# Editing a minibinder against shikimate kinase

Our target was shikimate kinase from Bacteroidota: MIVVLMGYMGSGKSTIGKELATVLNYDFLDLDDYISDKENASISNLFKTKGEIYFRKKETEYLKELTNSSENLVLALGGGTPCYSNNIDLLIRNENVELFYLKLSIPLLTKRLFSAREKRPLISHLNTEEQLMEFIGKHLFERVQYYNQAEYTIDTDHKSKQDVLEIILTYLI

We started from this 66-residue minibinder: QELYRLGENLLYASIEHDGELLYFLYDKKSKELYVMFYDNFIPVEEVIESDKKMYEELFFDLYNSQ

In silico complex, binder last:
């Protein structure tokens, strides 16, 4: 069984994914880290040096590799992964994939991302919470059509990590 | 395909190209164009020349049409 976590940046995919993998006794992978390791380069450097078309082809290639050949895995996606190259269809049509959307509200996403903005290059250009909230609102609105195709949507607002894990495990068991 | 104002000097745009959405941030004060890649706004000046030309054409065609 392959458990795939998707959602907007700051939704807790890797944090929840690592804990979920521990509870299930599954391996954990972050797709971004997997791509960077396989290509021996950061995601940003791949984009800058080889371009978007190369990266999107590799992203799909590695997504297929992990979802078709892995036995038991928790896989956290990049925030954009489901939105490109028909990747969402690859996930929903795979009978071995359990697809979860970790949903966090725009106000809580904004607070979480704004407090971490110096660590996140995307956020460093948005100097006020108002600018950041407006951006997140527009960007998420265009992405939500992909996230809403998940088999399971987990509302994480005001829930602890343990609460979220328990809800996910209810769907898996 | 629309331009959205984010405060005083920033513009955000989503532009469809070859069936995919591209996301841009433009700082009108510094005149710097950024393209979103993954979870990062990368200066268009820093990408390979063919992609840079494409991104500039897509964004400024929309920007100049407003």

Picture the site in three parts. On one side, the target offered a hydrophobic patch of Ile43, Phe47 and Phe55, bordered by Lys48 and Glu52. Next to it lay the acidic Asp32 and Glu59 and a glycine-rich loop. On the other side, a helical stretch presented Phe135, Lys138, His139 and Glu142 to the binder's strands.

All the structures and binding outcomes here were computed, and none was measured. Each design was made from the running best and compared with it. Edited residues always belong to the binder, and the residues they touch to the target.

## The His5 edit

We began with histidine in place of Arg5, a first-strand residue that only grazed the target's Glu134. Predicted binding was essentially unchanged, and the starting design stayed the running best. Histidine grazed the same residue, suggesting that little depended on this contact.

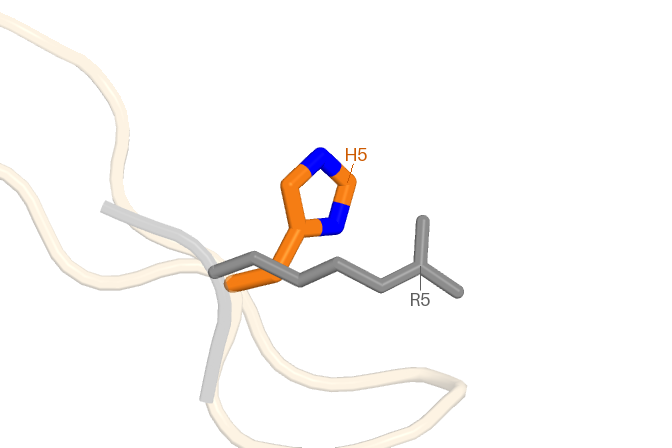
Histidine (orange) in place of binder Arg5 (gray), with no target residue, blue in these close-ups, near enough to draw. Here and below, any dashes link polar atoms that lie close in one sampled model; the text counts only contacts that most of the models share.

## The Gln12, Tyr25 and Leu41 edits

This design put glutamine in place of Tyr12, tyrosine in place of Leu25 and leucine in place of Phe41, all on strands. Tyr12 had touched the target's Phe135 and Lys138 and hydrogen-bonded to Glu142. Leu25 had met His125, and Phe41 had met Leu122 and Phe135.

The result was a predicted loss. Gln12 kept only Phe135, Tyr25 moved onto Phe135, and Leu41 lay against Pro121 and Leu122. Disturbed packing around the target's Phe135 may have been responsible, though no edit was isolated.

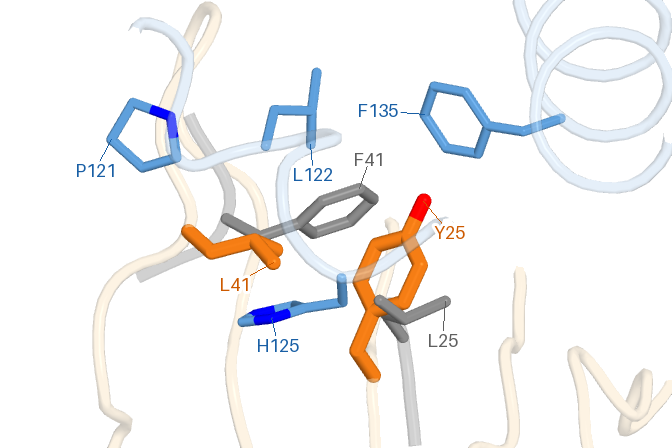
Leucine in place of binder Phe41 and tyrosine in place of Leu25, with target Pro121, Leu122, His125 and Phe135.

## The Gln37 edit

Now consider glutamine in place of Phe37, whose ring reached from the fourth strand to the target's Ile43, Phe47 and Phe55. The prediction hardly moved, and we kept phenylalanine. Glutamine touched only Phe47, but the binder's Tyr38 also picked up that ring, perhaps compensating.

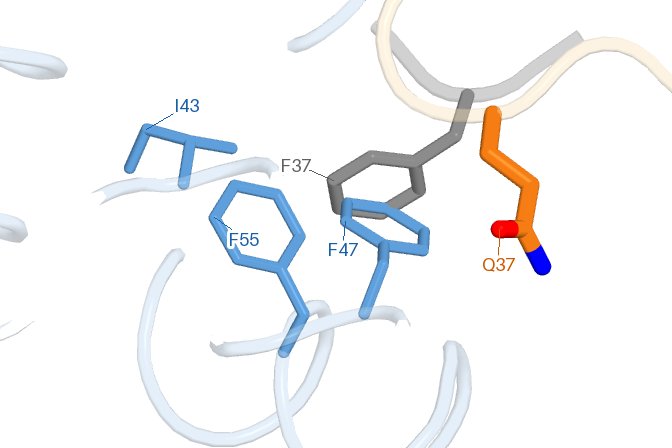
Glutamine in place of binder Phe37, with target Ile43, Phe47 and Phe55.

## The Gln40 edit

On the fifth strand came glutamine in place of Asn40, which rested against the target's Pro121. There was neither a predicted gain nor a loss, so asparagine stayed. The longer amide made the same contact, apparently finding nothing more to reach.

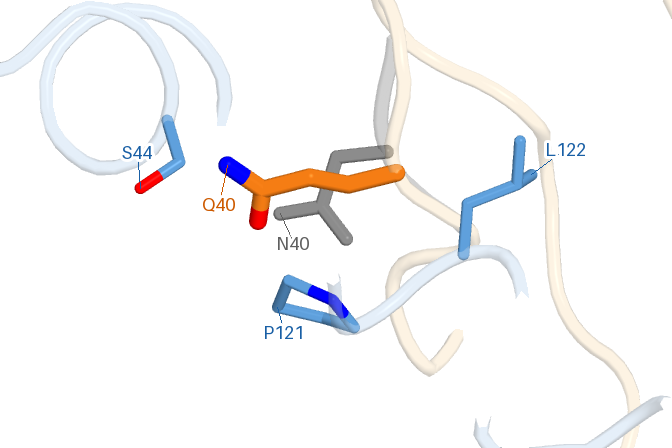
Glutamine in place of binder Asn40, with target Ser44, Pro121 and Leu122.

## The Gln38 edit

Next was glutamine in place of Tyr38. This loop tyrosine hydrogen-bonded to the target's Asp32, Glu59 and Thr81, and its packing extended to Ile43, Phe55 and Gly78.

The predicted gain was large, and this became the running best. Glutamine kept the hydrogen bonds to both acids and the contacts with Ile43 and Phe55. Its flexible amide may have satisfied the carboxylates without crowding a ring between them. Notice that the favored residue made fewer contacts.

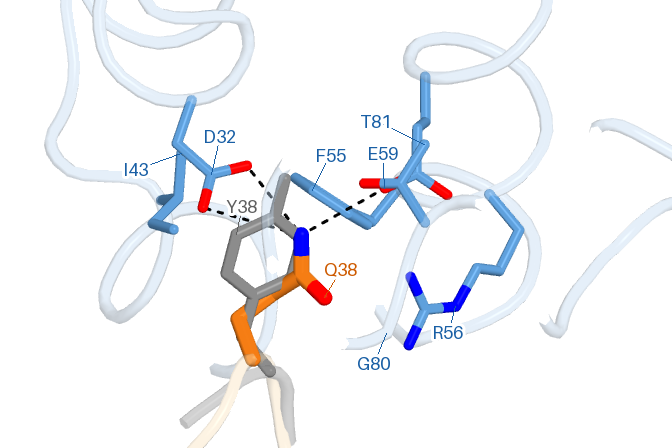
Glutamine in place of binder Tyr38, with target Asp32, Ile43, Phe55, Arg56 and Glu59.

## The Gln36, Glu41 and Thr42 edits

Here we had glutamine in place of Met36, glutamate in place of Phe41 and threonine in place of Ile42. On the target, Met36 had touched Phe135 and His139, Phe41 had touched Leu122 and Phe135, and Ile42 had touched Phe47 and Lys48.

A large predicted loss followed. The binder could not be placed reliably, leaving no new contacts to interpret. Making these strand residues polar together probably removed too much hydrophobic surface.

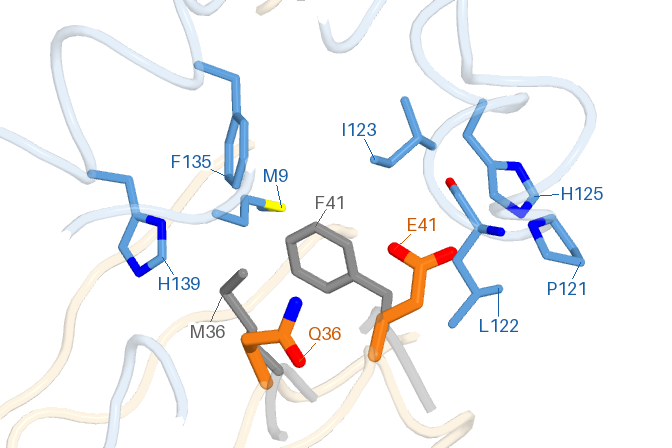
Glutamine in place of binder Met36 and glutamate in place of Phe41, overlaid on the earlier pose beside target Leu122, Phe135 and His139.

## The Ala47 edit

Take alanine in place of Val47, a binder loop residue lying against the target's Phe47 and Lys48. This brought a predicted gain, and Ala47 joined Gln38 in the running best. Alanine retained only Phe47, while binder Phe37 reached target Glu52 and binder Ile48 reached target Lys50. Some other contacts dropped away, but the smaller side chain may have let its neighbors settle better.

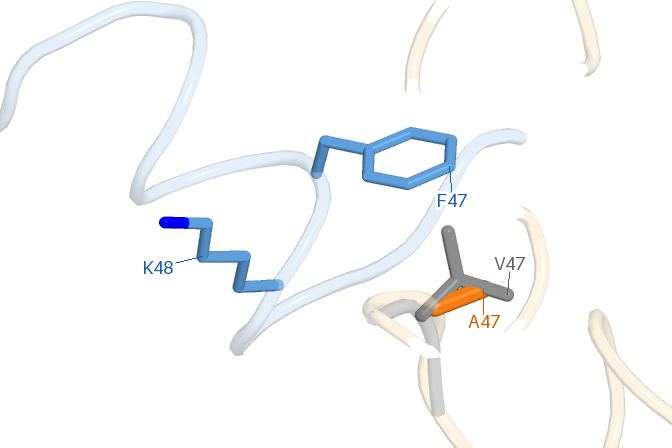
Alanine in place of binder Val47, with target Phe47 and Lys48.

## The Phe2 edit

Then came phenylalanine in place of Glu2, a loop residue with no lasting target contact. Predicted binding held level, and the edit was left behind. The ring found no partner either, presumably being too far from the interface.

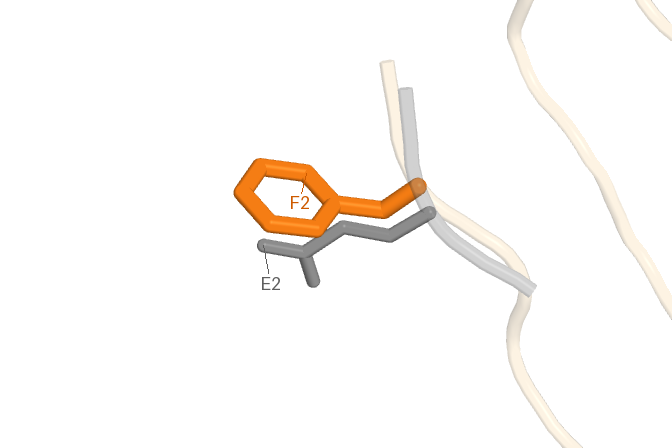
Phenylalanine in place of binder Glu2, with no target residue near enough to draw.

## The Tyr10, Ala27 and Tyr51 edits

This design combined tyrosine in place of Leu10, alanine in place of Asp27 and tyrosine in place of Asp51. On the strands, Leu10 had touched the target's His125 and Asp27 had no regular partner. From the helix, Asp51 had hydrogen-bonded to the backbone of target Glu52.

Together they produced a large predicted loss. Yet Tyr10 hydrogen-bonded to His125 and Tyr51 to the backbone of Ile53, while Ala27 stayed clear. Binder Gln38 lost its bond to target Glu59, and binder Asp39 its bond to the backbone of target Gly79. The added bulk may have shifted that binder loop.

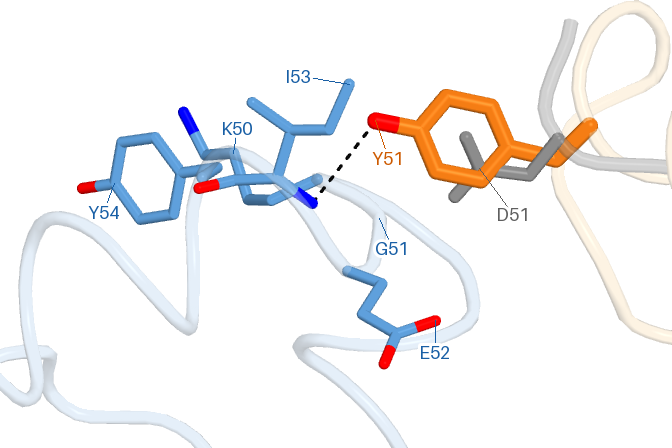
Tyrosine in place of binder Asp51, with target Gly51, Glu52 and Ile53.

## The Tyr37 edit

What about tyrosine in place of Phe37, which by now touched the target's Ile43, Phe47, Glu52 and Phe55? It gave a predicted loss. Tyrosine kept all those partners, so the contacts do not explain the result. Since polar glutamine had been tolerated earlier, the difficulty may have been fitting a hydroxyl at the tip of a rigid ring.

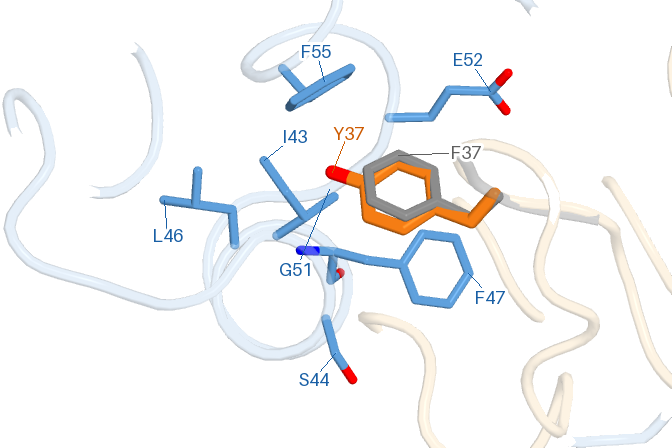
Tyrosine in place of binder Phe37, with target Ile43, Phe47, Glu52 and Phe55.

## The Leu37, Asp46 and Val48 edits

We then had leucine in place of Phe37, aspartate in place of Glu46 and valine in place of Ile48. Phe37 had occupied the hydrophobic patch. In the binder's loop, Glu46 had formed a salt bridge with target Lys48, and Ile48 had lain along target Thr49, Lys50 and Gly51.

The predicted loss was large. Asp46 preserved the salt bridge, but Leu37 gave up Glu52 and Val48 gave up Lys50. Each edit shortened a side chain, and together they may have loosened the fit.

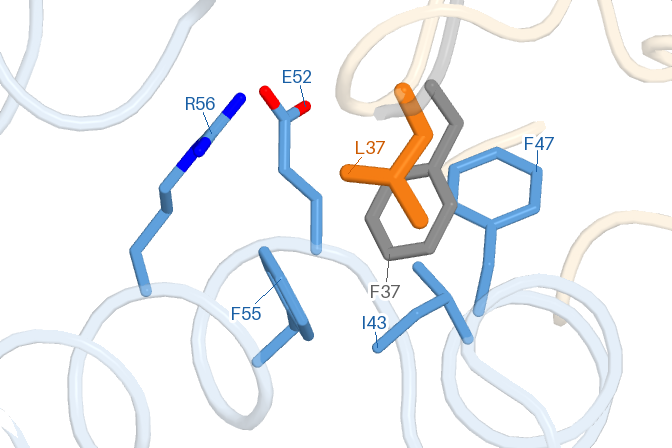
Leucine in place of binder Phe37, with target Ile43, Phe47, Glu52 and Phe55.

## The Gln20, Thr23 and Arg42 edits

The strands next received glutamine in place of Glu20, threonine in place of Tyr23 and arginine in place of Ile42. Glu20 had touched the target's Tyr84 and hydrogen-bonded to the backbone of Ser85. Tyr23 had met His139, and Ile42 had met Phe47.

A predicted gain carried all three into the running best. Gln20 kept Tyr84 without the hydrogen bond, Thr23 only brushed His139 and Glu142, and Arg42 kept Phe47. Binder Tyr12 regained its bond to target Glu142. That bond, or less negative charge facing the target's acids, may have helped, but no single edit could be credited.

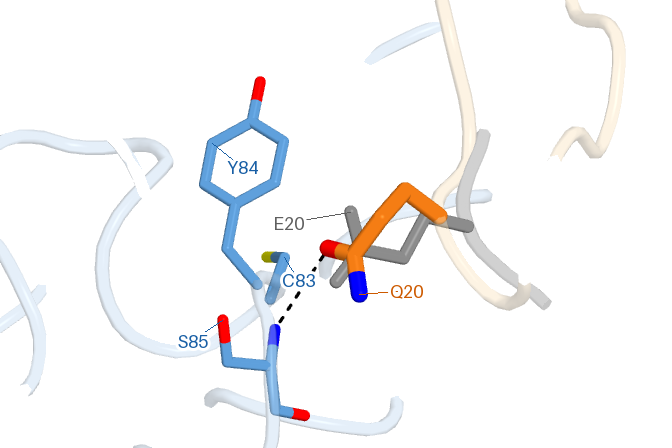
Glutamine in place of binder Glu20, with target Cys83, Tyr84 and Ser85.

## The Asp4, Gln10 and Val37 edits

Another design put aspartate in place of Tyr4, glutamine in place of Leu10 and valine in place of Phe37. The old residues had touched the target's Lys138, His125 and hydrophobic patch, respectively.

This came out as a large predicted loss. Asp4 still met Lys138, Gln10 only skimmed His125 and Gln131, and Val37 kept just Phe47. The binder's Val35, Arg42 and Ala47 all lost target Phe47, suggesting that packing around this ring had weakened.

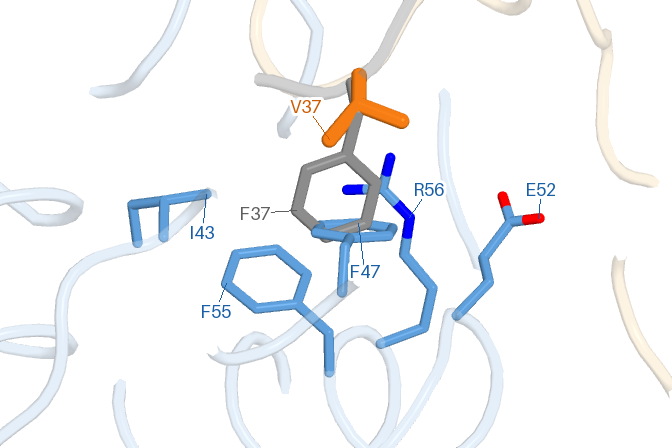
Valine in place of binder Phe37, with target Ile43, Phe47, Glu52 and Phe55.

## The Trp36, Met42 and Asn55 edits

Now take tryptophan in place of Met36, methionine in place of Arg42 and asparagine in place of Tyr55. Met36 had touched the target's His139, Arg42 had touched Phe47, and the helical Tyr55 had hydrogen-bonded to Glu52.

We saw a large predicted loss. Trp36 added Met9 and Phe135, Met42 added Ser44, and Asn55 fell out of contact. Binder Gln38 lost its bond to target Glu59, while binder Asp39 lost its links to target Gly79 and Arg143. Tryptophan may have displaced that loop, though the missing tyrosine could also have mattered.

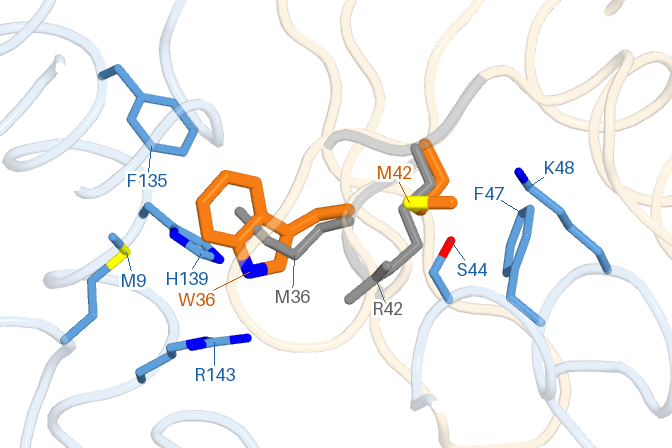
Tryptophan in place of binder Met36 and methionine in place of Arg42, with target Met9, Ser44, Phe47, Phe135 and His139.

## The Val6, His14 and Gln37 edits

Here the edits were valine in place of Leu6, histidine in place of Ser14 and glutamine in place of Phe37, all on strands. Leu6 had touched the target's Glu134 and Phe135, Ser14 had hydrogen-bonded to Glu142, and Phe37 had covered the hydrophobic patch.

The combination gave a large predicted loss. Val6 touched Gln131 instead, His14 met His139 and Glu142 without a hydrogen bond, and Gln37 kept only Phe47. Binder Tyr12 also lost its bond to target Glu142. Gln37 alone had been neutral, so the likely cause involved its companions or the changed background.

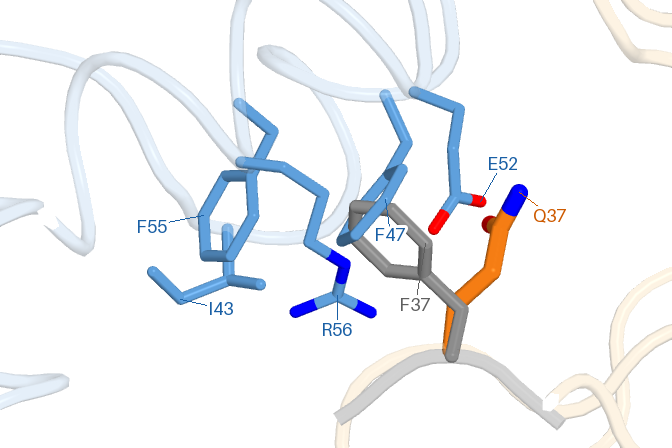
Glutamine in place of binder Phe37, with target Ile43, Phe47, Glu52 and Phe55.

## The Thr20 edit

Consider threonine in place of Gln20, which leaned on the target's Tyr84. The prediction was about the same, so glutamine remained. Threonine touched Tyr84 too, suggesting that either neutral polar side chain could serve.

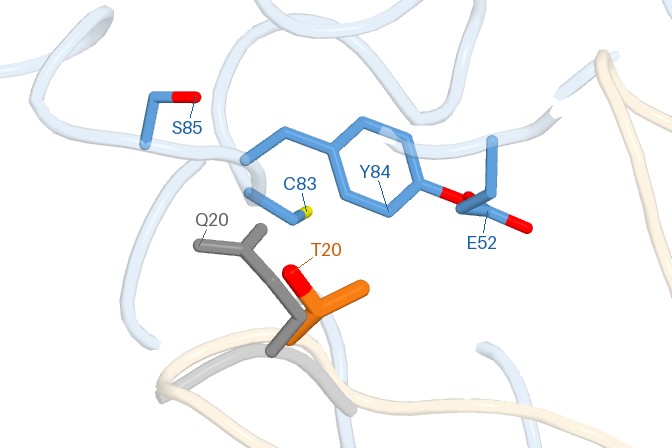
Threonine in place of binder Gln20, with target Glu52, Cys83, Tyr84 and Ser85.

## The overall best design

The best design carried Gln20, Thr23, Gln38, Arg42 and Ala47, with a confidently modelled interface and a large predicted gain over the start.

Its sequence was: QELYRLGENLLYASIEHDGQLLTFLYDKKSKELYVMFQDNFRPVEEAIESDKKMYEELFFDLYNSQ

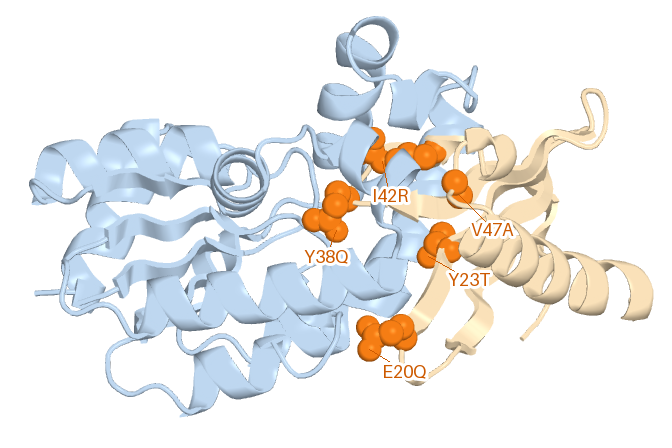
The final complex, with the target pale blue, the binder pale orange and side chains that differ from the start as orange spheres.

## What this target wants from a binder

Most clearly, the predictions favored glutamine over tyrosine at binder position 38, hydrogen-bonding to the target's Asp32, Arg56 and Glu59. Beside it, binder Asp39 engaged the target's Gly79 backbone and Arg143.

Around target Phe47, they favored phenylalanine at binder position 37 and a small alanine at 47, supported by the binder's Val35 and Arg42. Nearby, the best design kept an acid at 46 for target Lys48, isoleucine at 48, and Asp51 and Tyr55 to bond with target Glu52. Across the site, it kept the binder's hydrophobic Leu6, Met36 and Phe41 against target Phe135 and His139, with binder Tyr12 and Ser14 bonding to target Glu142.

The predictions argued against tyrosine at binder position 37. They also disfavored making several packing residues polar or shorter together, and adding bulk at the expense of the bonds made by the binder's Gln38 and Asp39, although those cautions rested on combined edits.